The binder covers a largely nonpolar surface of a flavodoxin-like fold domain-containing protein from Tetrapisispora blattae, made up of a β-strand and the helices and loops around it.

Target sequence: MKKKKNQANVTNKMTNSSLTSQSKNALIVLAHPESHSLNHSLMEATVKDLKSKGYQVKVSDLYAMNWDAFVKRSDFKNVTEVQAVSMLEASGRAYTEKALTEDVMEEQAKIEWADLIIFQFPLWWYSMPAILKGWFDRVFSNGFAYGFGFPRDDDIFSKKKALIMVTIGAEEKRFSRKDAYCSTDVLL

Starting binder, a 65-residue minibinder: MPELYERDRETIENDDVTVTVTVYEDEDGDIIYVYTFEPNKNGGSFLDLLLEMLERLRLAAKDFS

The predicted pose of the binder on its target:
């Protein structure tokens, strides 16, 4: 019976499509200047592992993108008055009016798309590299990540997971655990 | 690809966020901290996850001082 066969085929296809259509979206934000570094190797391994688990993956390789790490007045395309500008007010207004720069809006779109956001970087000066801090400064604008109109009607942030993979050099006195070591996949 | 050896794992939950910290060492002695941040059922925002990230970076640096 064609309807029954078509429904069984659709059910099987929907089950497979449901697994695929429940696609998991991951954004990796990478901050390391050396393409042969441990940080790049870990990013590549993470991409491979995520894809094997059914994720779609986007990478923001901040050094390769030549990411502009500095908040500037020119980030706010709708600023028309010459008077002093409140950075908080200007960023929120620019976000609401879609008047942020294209590079920032592209990163915001990646964040909105992602279910999992991964930050891959070395620990420099007890923190993240400056280029990554600048990414937060420009991308997590008022109205997008806090402030104006919060909580957001679409609630995109409540369902996101974050993962941070921080590398620390061997020259420091390392974590001196003499108990067993085991090798594991860096992603679950 | 580097082979990573798990040295420690800890899960910490506060009012808004569950954090799992896994510490790896590679064969060259590099240390890798992996922090997984999830909102708990009290509904922490993504910003709460990022704020907890900054605190955990500070603590990791202290462990190496």
């Amino acid at each position: 019976m064609k309807k029954k066969k078509n429904q069984a085929n659709v059910t099987n296809k929907m089950t497979n499509s449901s697994l695929t259509s429940q696609s998991k979206n991951a954004l990796i934000v990478l901050a390391h200047p050396e393409s042969h570094s441990l940080n790049h190797s870990l990013m590549e391994a993470t991409v491979k592992d995520l894809k094997s688990k059914g994720y779609q993956v986007k990478v923001s390789d901040l050094y390769a993108m030549n990411w502009d790490a500095f908040v500037k007045r020119s980030d706010f395309k709708n600023v028309t008055e010459v008077q002093a500008v409140s950075m908080l007010e200007a960023s929120g207004r620019a976000y609401t009016e879609k008047a942020l720069t294209e590079d920032v809006m592209e990163e915001q779109a990646k964040i909105e798309w992602a279910d999992l956001i991964i930050f891959q970087f070395p620990l420099w000066w007890y923190s993240m590299p400056a280029i990554l801090k600048g990414w937060f400064d420009r991308v997590f604008s008022n109205g997008f990540a806090y402030g104006f109109g919060f909580p957001r009607d679409d609630d995109i942030f409540s369902k996101k997971k974050a993962l941070i993979m921080v590398t620390i050099g061997a020259e420091e006195k390392r974590f001196s655990r003499k108990d067993a070591y085991c090798s594991t996949d860096v992603l679950l | 690809m580097p082979e990573l050896y798990e040295r420690d794992r800890e899960t910490i939950e506060n009012d808004d966020v569950t954090v799992t910290v896994t510490v790896y060492e590679d064969e060259d002695g590099d240390i890798i901290y992996v922090y997984t941040f999830e909102p708990n059922k009290n509904g922490g925002s993504f910003l709460d996850l990022l704020l907890e990230m900054l605190e955990r970076l500070r603590l990791a640096a202290k462990d190496f001082s």

Every structure and binding outcome here is computed, not measured. At the start, the binder's third strand pairs through backbone hydrogen bonds with target A162 to I168, while its helix lies against target F121, F136, F140 and F157. Each step makes swaps in the running best, initially this starting binder.

## Step 1: The helix and tail

When F46->L, L50->I and F64->N are introduced, predicted binding holds steady. In the helix, L46 keeps target I117, F140 and F157 but lets go of K160, and I50 still meets target F136 and F140. In the tail, N64 loses target I168, suggesting that this contact is dispensable. The running best is unchanged.

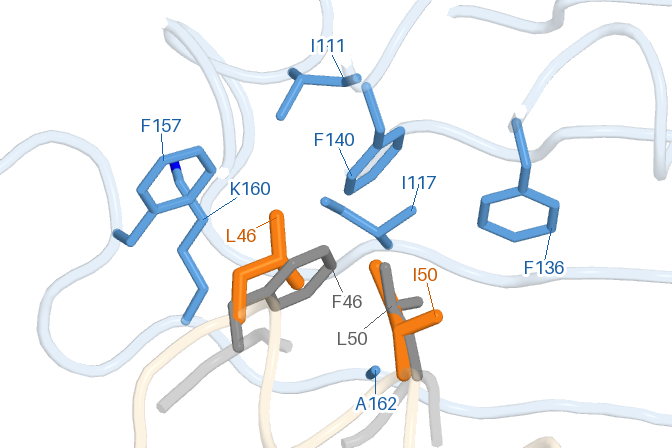
F46->L and L50->I near target F136, F140 and F157, with old side chains gray, new ones orange and target residues blue. The close-ups each come from a single predicted structure, whose polar contacts are dashed; the text counts only contacts that most of the models share.

## Step 2: Positions 7, 35 and 53

Together, R7->Q, Y35->D and M53->V weaken predicted binding. D35 keeps the strand's hydrogen bond to target I164 but loses the side-chain packing, and V53 in the helix no longer reaches target F136. Loop position 7 has no stable contact either way. A charge beside nonpolar I164 is a plausible cost, though the swaps cannot be separated. We discard them.

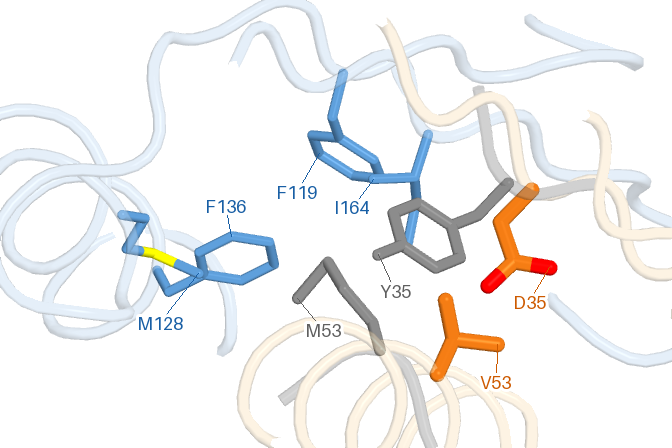
Y35->D and M53->V near target F136 and I164.

## Step 3: Positions 26, 37 and 53

For D26->H, F37->T and M53->W, the predicted change in binding is a decrease. H26, in the second strand, settles against target L38. T37 keeps its backbone bond to target A162 but stops packing on A162 and I164. The bulky W53 trades target F136 for F121 and M128, and the binder shifts. The new contacts apparently fail to repay the losses, and the set is dropped.

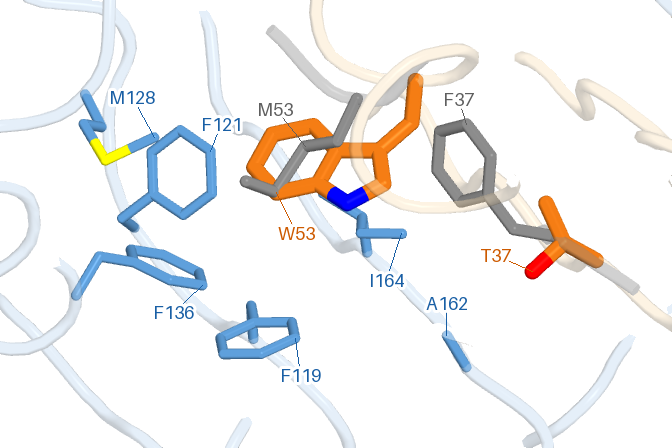
M53->W and F37->T near target F121, M128, A162 and I164.

## Step 4: Position 37

The F37->L variant is predicted to perform better than the running best. Leucine keeps the same backbone bond to target A162 and the same packing on A162 and I164, so the contacts do not explain the gain. A smaller, still hydrophobic side chain may simply fit more comfortably. L37 is carried forward.

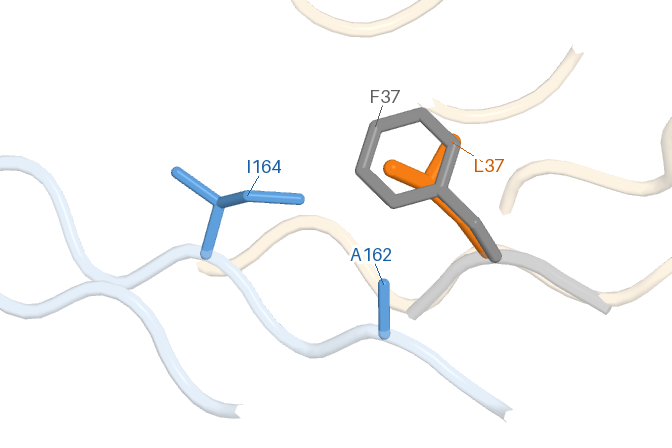
F37->L beside target A162 and I164.

## Step 5: Positions 9, 30 and 61

Swap in R9->L, D30->G and A61->L, and the binder is predicted to end up weaker. D30, at the start of the pairing strand, rests on target L38 and A170, whereas glycine only grazes I168 and A170. L61 adds target L123 to its contact with Y126, and position 9 stays marginal. Lost packing and glycine's flexibility may loosen the strand. None is kept.

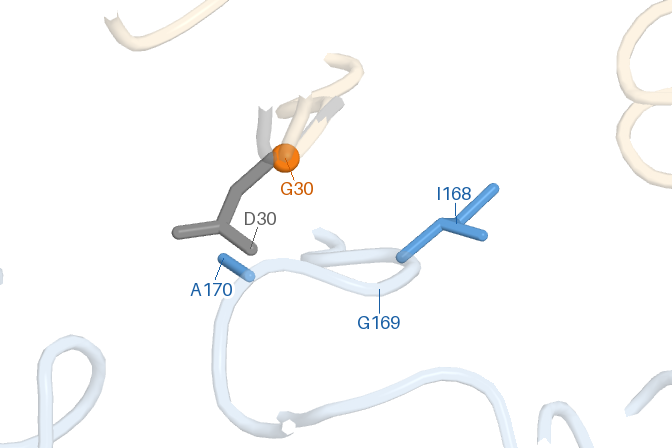
D30->G near target I168 and A170, with the old binder laid onto the new pose.

## Step 6: Three loop positions

For Y5->R, D28->E and N42->P, the predicted outcome is a loss of affinity. E28 preserves the salt bridge to target R174, position 5 stays clear of the target, and P42 just brushes target S158. These contacts offer no clear explanation, although proline could strain its loop. The running best stands.

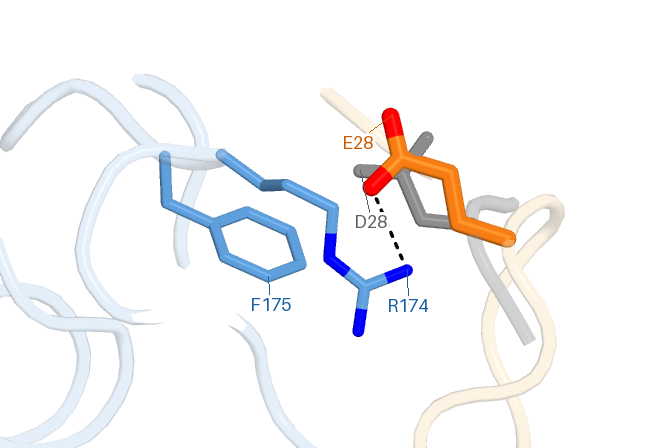
D28->E near target R174 and F175.

## Step 7: The middle of the pairing strand

When V34->F, Y35->F and T36->L enter the running best, predicted binding improves. F34 keeps target L163 and M165 and also reaches V10. F35 retains both its bond and its packing with target I164, and L36 packs against target L163, where threonine made little contact. The binder shifts, and its D28 loses the salt bridge to target R174. More nonpolar surface along the strand probably outweighs that loss, though no single swap can be credited. All three are carried forward.

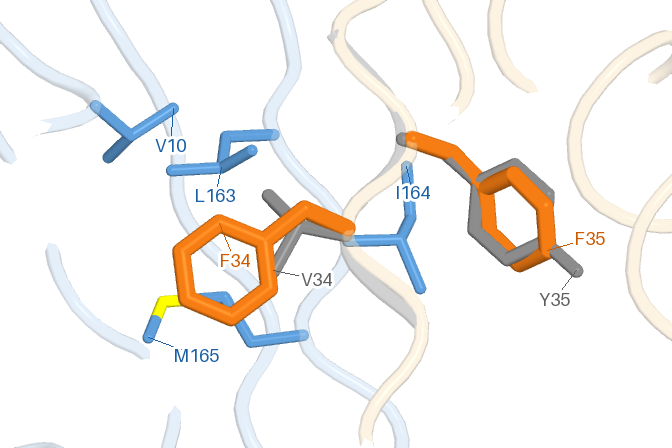
V34->F and Y35->F near target V10, L163, I164 and M165, with the old binder laid onto the new pose.

## Step 8: Position 61

A61->D weakens predicted binding. This helix position touches target Y126 before and after, and the binder shifts. A carboxylate against an aromatic ring may give up water without finding a charged partner, and aspartate also favors helices less than alanine does. A61 stays.

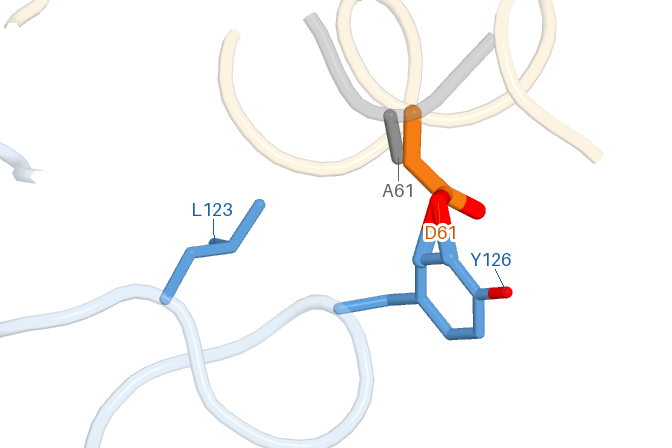
A61->D beside target L123 and Y126.

## Step 9: Positions 5, 50 and 51

With Y5->R, L50->I and L51->M, the predicted change in binding is essentially nil. I50 loses target F119 but keeps F136 and F140, while neither R5 nor M51 holds a contact. As in step 1, isoleucine seems an adequate substitute at 50. The running best is retained.

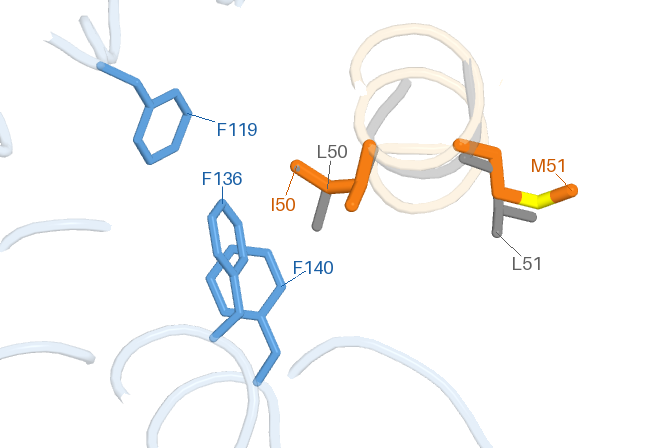
L50->I and L51->M near target F119, F136 and F140.

## Step 10: Position 45

The S45->N variant is predicted to perform on par with the running best. In the loop before the helix, asparagine lies against target F157, which serine hardly reaches. The binder shifts and its D28 gains a salt bridge to target R177. Added contacts need not improve a prediction, and S45 stays.

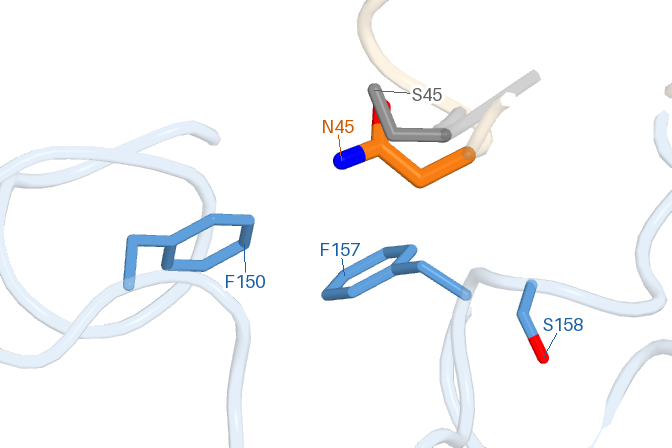
S45->N near target F150, F157 and S158.

## Step 11: Positions 33, 34 and 50

Swap in Y33->F, F34->Y and L50->K, and the predicted result is a weaker binder. F33 preserves tyrosine's contacts with target V166 and I168, while Y34 loses target V10. K50 abandons target F119, F136 and F140 altogether. Lysine's charge suits that aromatic cluster poorly, making it the likeliest cause, though it is not tested alone. We discard the set.

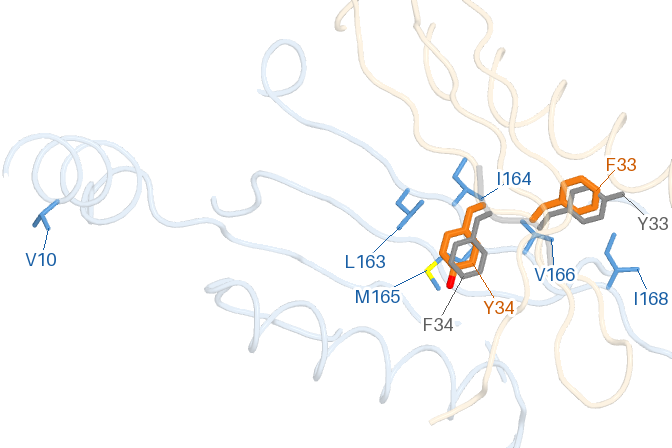
Y33->F and F34->Y near target V10, M165, V166 and I168.

## Step 12: Position 35

For F35->S, the predicted outcome is lower affinity. Serine still bonds to and touches target I164, but the binder shifts: its I32, Y33 and L57 lose their packing on target T167, I168 and V166, respectively, despite gains elsewhere. Taken with step 2, this suggests that a large ring at 35 helps seat the strand. F35 stays.

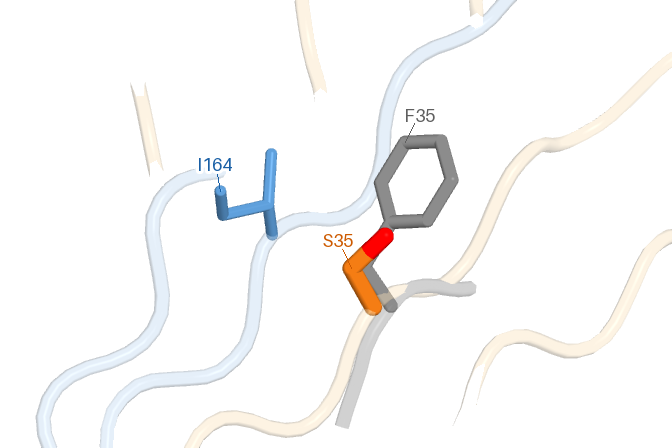
F35->S beside target I164.

## Step 13: Positions 24, 46 and 53

When Y24->T, F46->V and M53->L are introduced, predicted binding improves. T24, in the second strand, has no lasting contact. V46 keeps only target F157, releasing I117, F140 and K160, and L53 leaves target F136 and only skims I164. The binder resettles, however: its L47 gains target F157, and its L50 moves from target F136 and F140 to A162 and I164. The new side chains may let the helix sit better, but the credit belongs to the set. All three are carried forward.

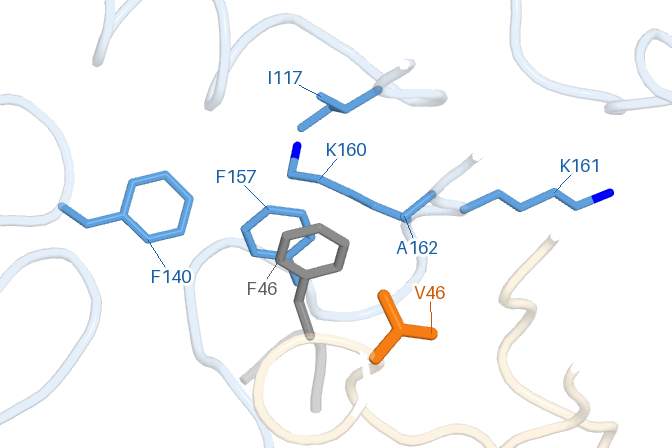
F46->V near target I117, F140, F157 and K160.

## Step 14: Positions 17, 37 and 38

V17->A, L37->F and E38->F greatly weaken predicted binding. No reliable bound arrangement emerges, so the new contacts are unknown. L37->F reverses step 4, E38->F removes the charge that forms a salt bridge with target K161, and V17->A could disturb the binder's own fold. Any of these may contribute, and none is kept.

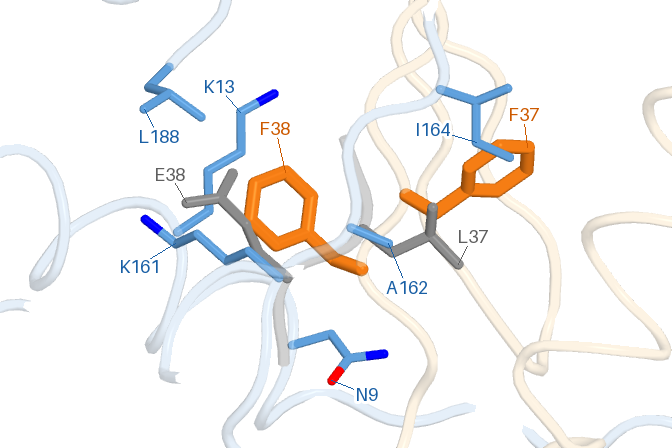
L37->F and E38->F near target K161, A162 and I164.

## Step 15: Positions 19, 23 and 46

For V19->F, V23->F and V46->I, the predicted change in binding is a large decrease. I46 touches target F157 just as valine does. Positions 19 and 23, in the second strand, have no stable target contact before or after, yet the binder shifts. The interface explains little here, and the added rings may crowd the binder's own structure. The running best stands.

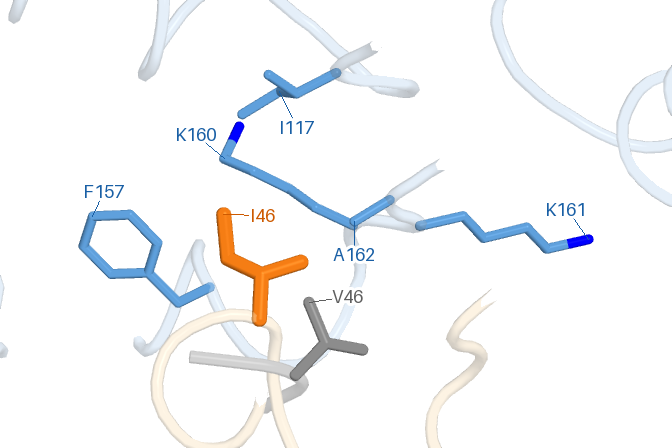
V46->I near target I117, F157 and K160.

## Step 16: Position 6

The E6->I variant is predicted to perform far worse than the running best. E6, in a loop, only brushes target V10, and isoleucine holds no contact, yet the binder adopts a different pose. So slight a contact cannot account for this; the glutamate may support the binder's shape or orientation. E6 stays.

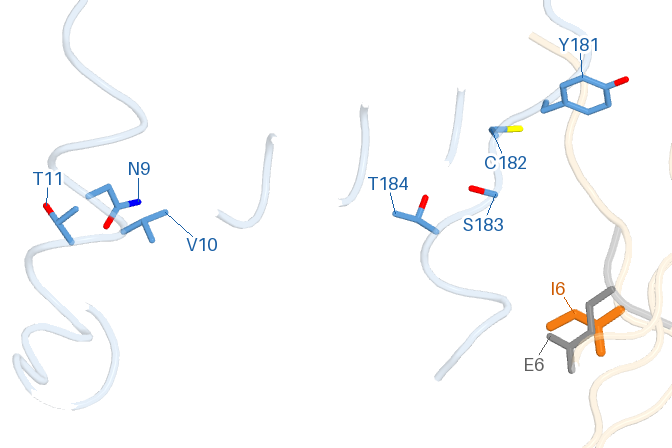
E6->I near target N9, V10 and Y181.

## Step 17: Position 7

Swap in R7->D, and the binder is expected to be weaker. Neither side chain holds a target contact, although the binder shifts and its L47 gains target F150. The contacts leave the loss unexplained, but reversing a charge in an already acidic region could unsettle the loop. R7 stays.

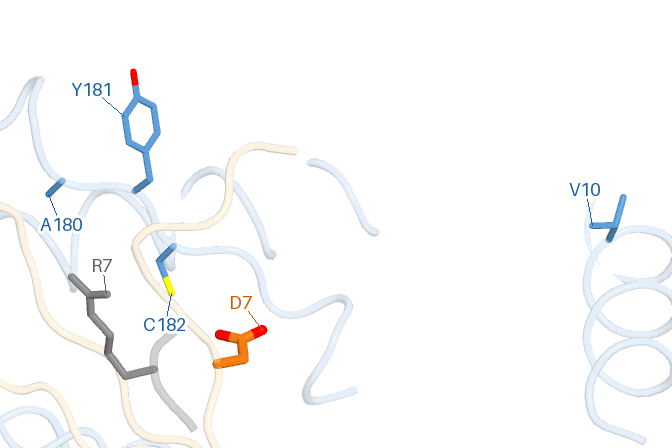
R7->D near target V10, A180 and Y181.

## The overall best and what the target favors

The best design comes from step 13 and carries Y24->T, V34->F, Y35->F, T36->L, F37->L, F46->V and M53->L. Its predicted binding is far better than the start's, and its interface is modelled with confidence.

Final binder: MPELYERDRETIENDDVTVTVTVTEDEDGDIIYFFLLEPNKNGGSVLDLLLELLERLRLAAKDFS

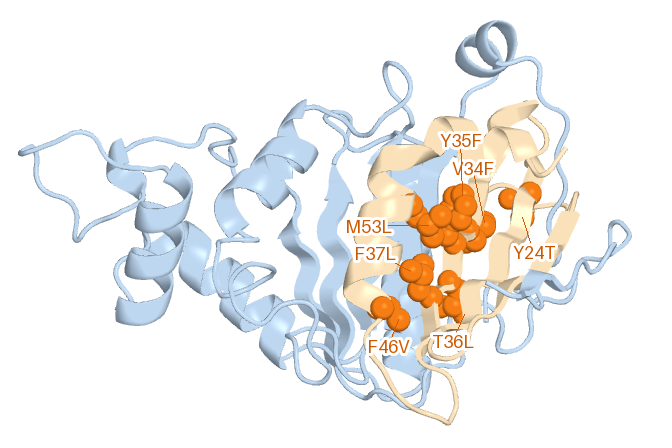
The final complex, with the target pale blue, the binder pale orange and side chains that differ from the start as orange spheres.

The predictions favor a strand at binder positions 31 to 37 that pairs with target A162 to I168 and carries hydrophobic side chains: F34 and L36 against target L163, a ring at 35 against target I164, and leucine over phenylalanine at 37. Binder E38 supplies a charged partner for target K161.

In the helix, they favor aliphatic side chains. Binder V46, L47, L50, L54 and L57 together cover target F119, F121, F136, F140 and F157, with leucine at 53 and alanine at 61 alongside.

The predictions disfavor serine at binder position 35, aspartate at 61 or 7, and isoleucine at 6. With less certainty, because these come in groups, they also argue against charge at 35 or 50, glycine at 30, and bulky rings at 19, 23 or 38.